The target is the morphology and auto-aggregation control protein from Pseudomonadota.

Target sequence: MNIRDLEYLVALAEHRHFRRAADSCHVSQPTLSGQIRKLEDELGVMLLERTSRKVLFTQAGLLLVEQARTVLREVKVLKEMASQQGEAMSGPLHIGLIPTVGPYLLPQIIPTLP

Starting binder sequence: SEEEMIEELEEKAKNIIKELKKLGEKDISVYYDEDDDGVVINVISKKRHFFLKFDKKKGVISVQEIQ

Here is the predicted structure of the unmutated complex.
Amino acid sequence: MNIRDLEYLVALAEHRHFRRAADSCHVSQPTLSGQIRKLEDELGVMLLERTSRKVLFTQAGLLLVEQARTVLREVKVLKEMASQQGEAMSGPLHIGLIPTVGPYLLPQIIPTLP
Amino acid sequence: SEEEMIEELEEKAKNIIKELKKLGEKDISVYYDEDDDGVVINVISKKRHFFLKFDKKKGVISVQEIQ
């Protein structure tokens, strides 16, 4: 199981159409369907109801979609933390002061906003 | 009609499922999707993957096995 499998699952939940989900992930619709099947096999559960002409998630599927969203958010946080380490080592920040309030606020608040 | 074509697509999928079972394939997943452009059915076993499509604009059915 990899991060891309979770992206496919979340995209399917967002679009509720294999074609639209596949397009958003830049893969073919058969590729998306095959990867969802592999994910079901690895997890040992059905994620989708099989008797509907609509994309419907099982109860387990809905729970796992929400957990997948959480994992993907944490992956994004990790990438942002790594990017911030690069910025922190790159150089100083340049911050403009607001002229109308600067003289009265400088001793108390000197913003170091990025 | 579109419903007749959808029923034909479903019958083709049922035949594929039947043949996969005769070959000893178990645990067959069937994924349906319908939108304004068409209907697709993916029939997936551990070893085989069939993609069936009805194109509503062209009025044609296609069936292919995915490698």

All structures and outcomes described here come from a structural model, so they are plausible predictions that no measurement has verified.

## Trial 1

The binder substitutions D33→Q, H49→L and F51→L are predicted to impair binding severely. In the starting design, D33 on the first strand hydrogen-bonds to target H17 and the backbone of F18 and R19, while H49 and F51 on the third strand rest against target P30. The variant has no reliable pose, perhaps because both patches are disturbed at once.

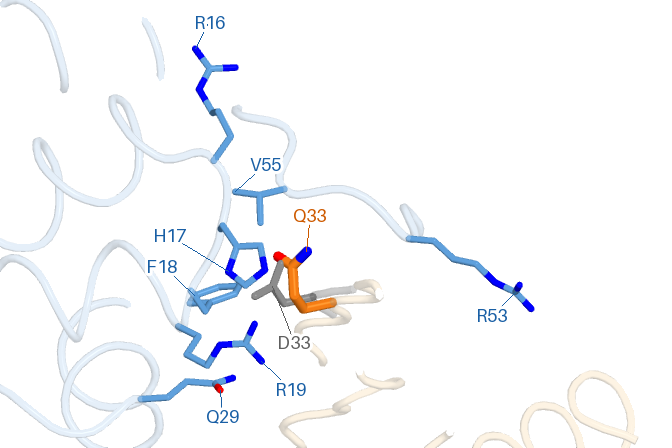
Binder D33→Q near target H17, F18 and R19, with the old side chain gray, the new one orange and target residues blue. Here and below, any dashes link polar atoms that lie close in one sampled model; some don't hold up in repeat predictions, and the text doesn't count them.

## Trial 2

With D35→N, D37→E and I66→M, the binder is far less likely to bind, by the model. Both aspartates form salt bridges with target R19, and neither the neutral N35 nor the longer E37 keeps a steady contact. M66 still packs against target P30, so the lost charge pairing is the likelier cause.

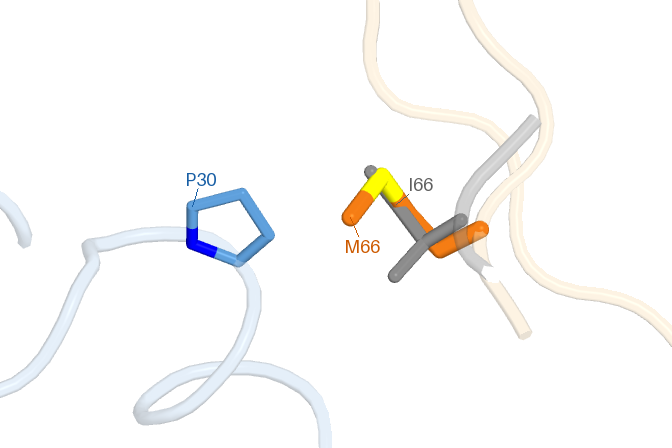
Binder I66→M beside target P30.

## Trial 3

Combining D33→N, E34→Q and V40→P is expected to hurt. Binder N33 hydrogen-bonds to target S33 in place of H17 and the nearby backbone, although binder Q34 gains a backbone hydrogen bond to H17. P40 only grazes target Q29, and binder D37 loses its salt bridge. Proline may also distort the second strand.

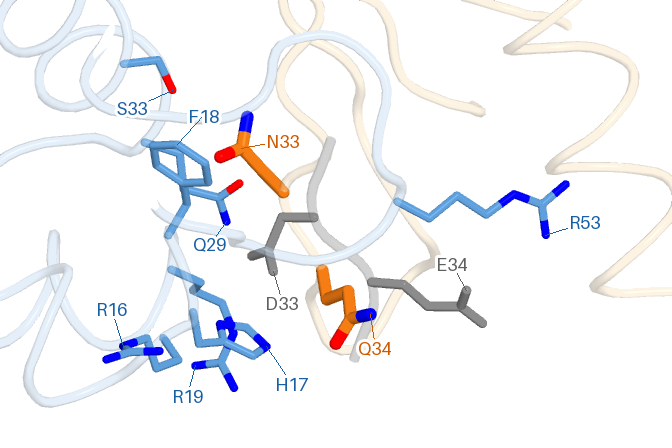
Binder D33→N and E34→Q near target H17, F18, R19 and S33.

## Trial 4

The variant carrying D33→E, H49→S and F51→D underperforms badly in silico, and the model cannot place it with confidence. Glutamate keeps the charge of binder D33 but may reach too far for the same hydrogen bonds. Serine and aspartate, meanwhile, offer little surface to the nonpolar ring of target P30.

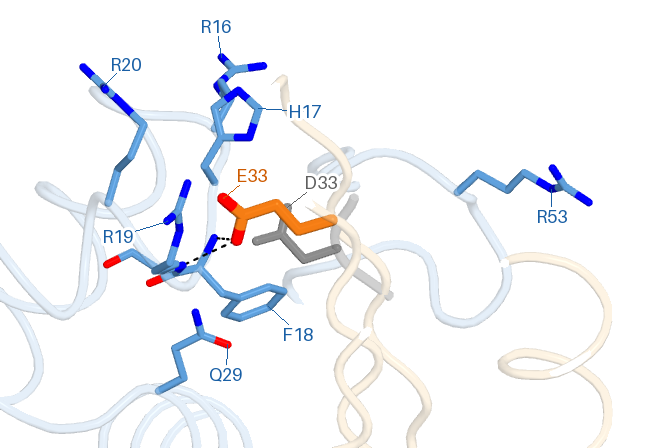
Binder D33→E near target H17, F18 and R19.

## Trial 5

Together, Y31→E, D35→Y and F51→L are predicted to be highly damaging. Binder Y31, on the first strand, lies against target F18, S33, R37 and L48 and hydrogen-bonds to E40. Glutamate there would trade a broad ring for a charge close to another acid, and Y35 cannot form a salt bridge with target R19. No dependable pose emerges to test either explanation.

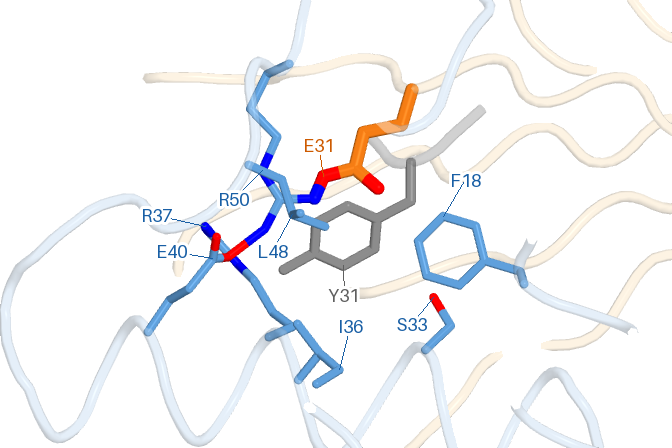
Binder Y31→E among target F18, S33, R37, E40 and L48.

## Trial 6

V30→G, K46→W and F51→M are predicted to impair binding. Binder positions 30 and 46 lose contacts that were already marginal, and M51 keeps target P30 but leaves Q29. Binder D33 also loses its hydrogen bond to target H17, while Y31 exchanges packing on target S33 for a hydrogen bond to R50. Glycine may loosen the strand carrying both residues.

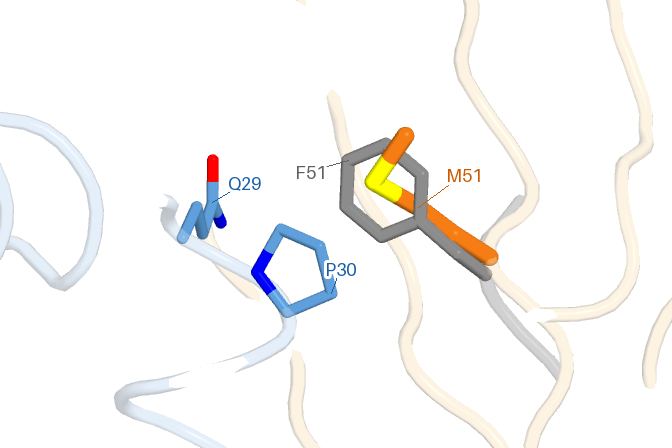
Binder F51→M beside target Q29 and P30.

## Trial 7

The model rates a binder with D33→I, E34→Y and D37→N as less likely to bind. Y34 gains hydrogen bonds with target H17 and R53. However, I33 packs against target F18 and Q29 without the aspartate's hydrogen bonds, N37 leaves target R19, and binder Y31 loses its bond to target E40. The new contacts apparently cannot make up for these losses.

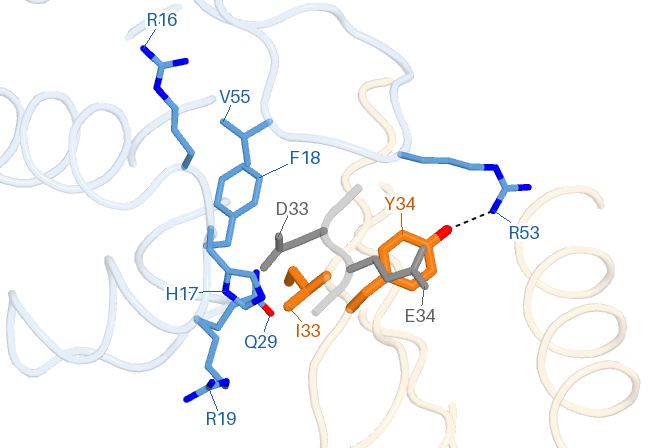
Binder D33→I and E34→Y near target H17, F18, R19 and R53.

## Trial 8

D27→N, N42→E and F51→Y are expected to help. Binder N27, in a loop, retains the backbone hydrogen bond to target R37, and Y51 retains the packing on target Q29 and P30. On the second strand, E42 hydrogen-bonds to target Q29 as well as S33. Its longer reach may contribute, though no substitution is tested alone and some contacts disappear, including the salt bridge from binder D37. This variant becomes the working design.

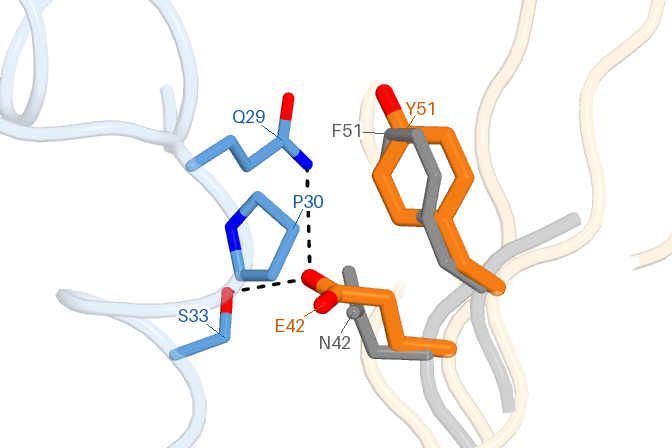
Binder N42→E and F51→Y near target Q29, P30 and S33.

## Trial 9

Against the new working design, E10→D, D35→K and K46→Q are predicted to be very damaging. Binder E10, on the helix, pairs with target R53, which a shorter acid may struggle to reach. K35 would face target R19 with a like charge in place of a salt bridge. Both explanations are tentative because the variant's pose is uncertain.

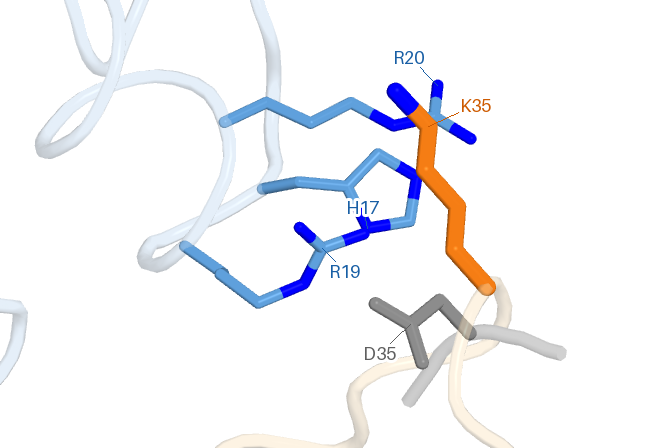
Binder D35→K near target H17, R19 and R20, with the variant overlaid on the working design's pose.

## Trial 10

The set I16→V, Y32→F and G38→R outperforms the working design in silico. Binder position 16 has no steady target contact before or after, and F32 packs against target R53 as tyrosine did. R38 adds packing on target R19 and a hydrogen bond to Q29, while binder D37 regains its salt bridge with R19. Neighbouring binder acids may offset the repulsion between the two arginines. All three substitutions enter the working design, with their separate contributions unresolved.

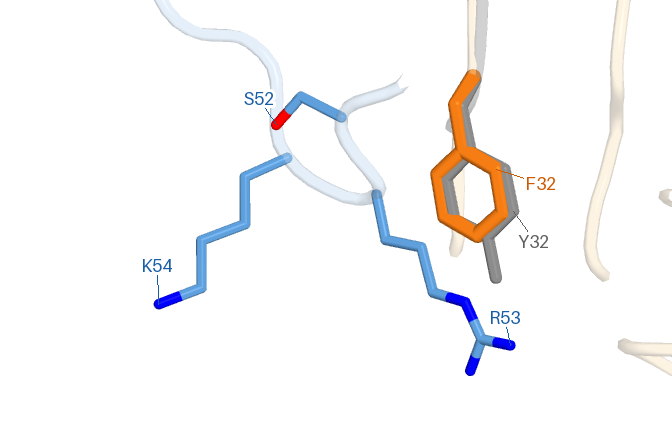
Binder Y32→F beside target S52, R53 and K54.

## Trial 11

F32→M, D35→E and K46→M are expected to hurt considerably. Binder M32 still packs against target R53, E35 forms salt bridges with both target R19 and R20, and position 46 remains peripheral. The contacts do not account for so large a decline.

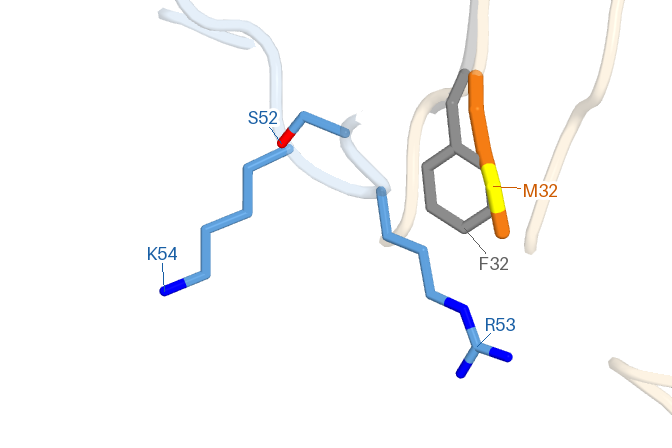
Binder F32→M beside target S52, R53 and K54.

## Trial 12

Restoring the starting residues through F32→Y, E42→N and Y51→F is predicted to impair binding. Binder Y32 stays against target R53, and F51 touches target Q29 as well as P30. N42 keeps the hydrogen bond to target S33 but loses the one to Q29. This fits a benefit from glutamate at position 42, without isolating it.

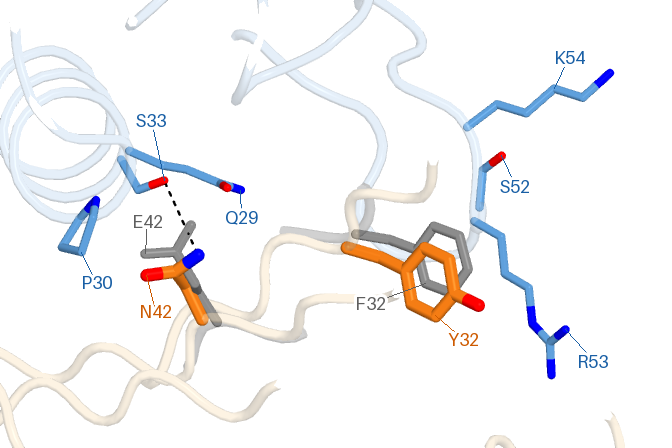
Binder F32→Y and E42→N near target Q29, S33 and R53.

## Trial 13

Y31→R, D33→A and D37→R leave the binder much less likely to bind, by the model, and without a credible pose. The substitutions remove the central aromatic ring and the carboxylates that engage the target's H17–R19 segment. They would also bring positive charges toward target R37 and R19, which probably adds repulsion.

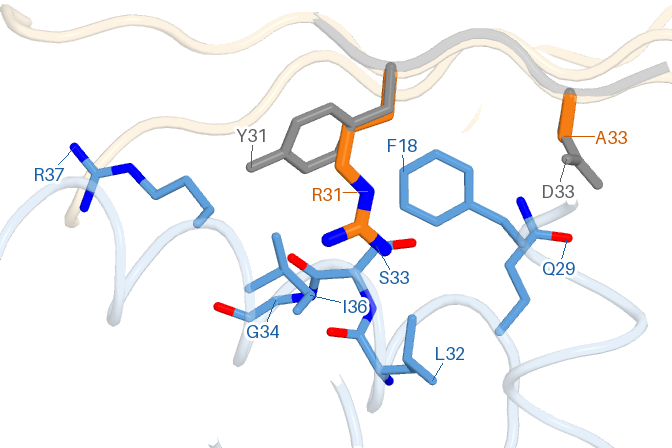
Binder Y31→R and D33→A near target F18, S33 and R37, with the variant overlaid on the working design's pose.

## Trial 14

A variant with S29→W, D33→W and I44→S underperforms by a wide margin in silico. In the working design, binder S29 hydrogen-bonds to target E40, and binder I44 packs against target S33 and R37. Tryptophan may crowd the small polar sites at 29 and 33, while serine would shrink the packing surface at 44. The model finds no firm placement.

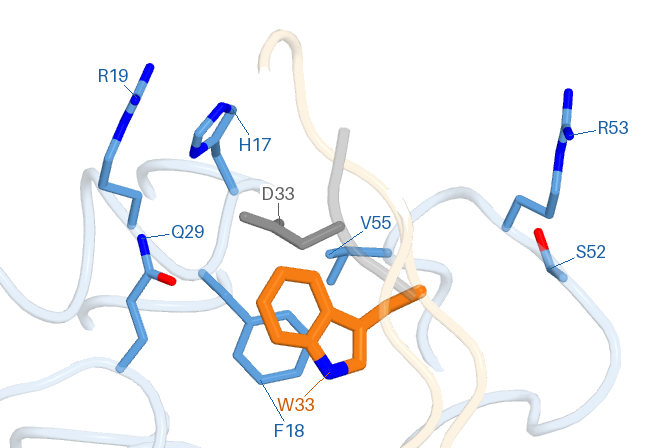
Binder D33→W near target H17, F18 and R19.

## Trial 15

E10→A, D33→W and V40→L are predicted to impair binding sharply, and the pose is unresolved. Binder V40 only brushes target Q29, so it has little contact to lose. The likelier costs are that A10 cannot pair with target R53 and W33 cannot reproduce the aspartate's hydrogen bonds.

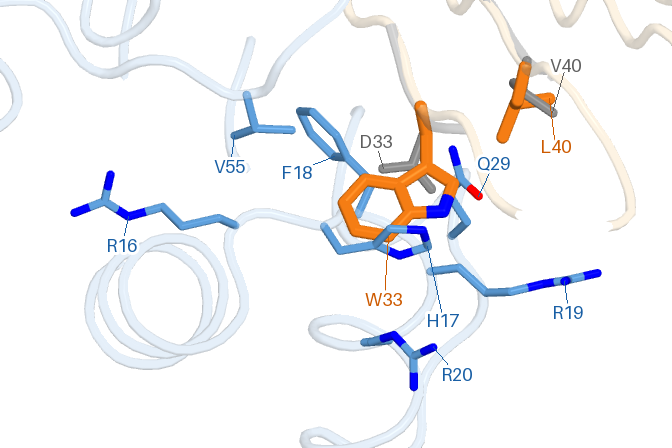
Binder D33→W and V40→L near target H17, F18, R19 and Q29, with the variant overlaid on the working design's pose.

## Trial 16

S29→N, F32→Y and S45→Y are expected to hurt greatly, and no reliable pose results. Tyrosine at binder position 32 packs against target R53 in earlier designs, so it is unlikely to explain this alone. N29 may disturb the hydrogen bond to target E40, or Y45 may crowd a loop that skims target R37, but the cause remains open.

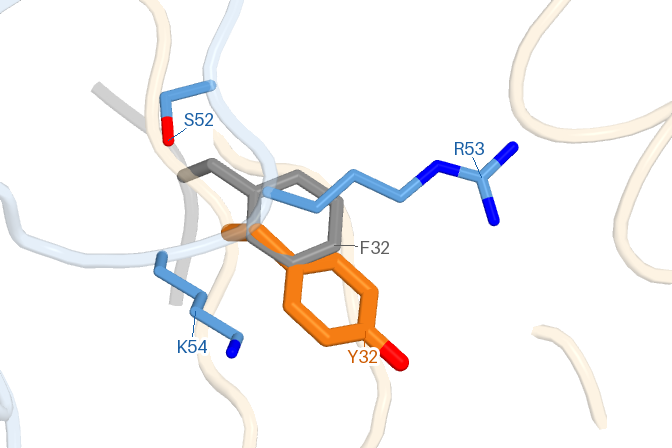
Binder F32→Y beside target S52, R53 and K54, with the variant overlaid on the working design's pose.

## The resulting design

The best design is that of trial 10, carrying I16→V, D27→N, Y32→F, G38→R, N42→E and F51→Y. It is predicted to bind far better than the starting design, with a confidently modelled interface.

Final binder sequence: SEEEMIEELEEKAKNVIKELKKLGEKNISVYFDEDDDRVVIEVISKKRHFYLKFDKKKGVISVQEIQ

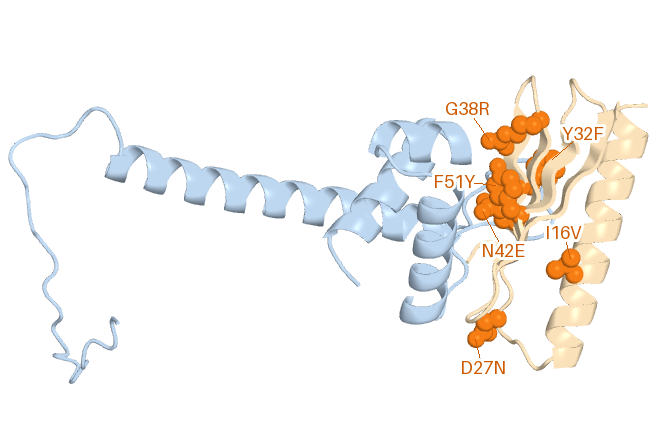
The final complex, with the target pale blue, the binder pale orange and side chains that differ from the start as orange spheres.

## What the target wants

The predictions favor a binder whose first strand carries most of the interface. Tyrosine at binder position 31 covers target F18, I36, R37 and L48 and hydrogen-bonds to E40, as does the small binder S29. Aspartate at 33 engages target H17 and the adjoining backbone. Every variant replacing it fares worse, though always alongside other substitutions.

Around this core, the model favors acids facing the target's arginines: binder D35 and D37 at R19, and binder E3 and E10 at R53, where binder F32 also packs. Binder E42 and R38 supply long polar side chains that reach target Q29. Binder H49, Y51 and I66 provide rings or nonpolar bulk against target P30, while binder I44 packs against target S33 and R37.

The predictions argue against charges at binder position 31, bulk at 33, neutral or positive residues at 35 and 37, and loss of the ring at 51. Even lengthening an acid may be costly, and added contacts do not by themselves ensure better predicted binding.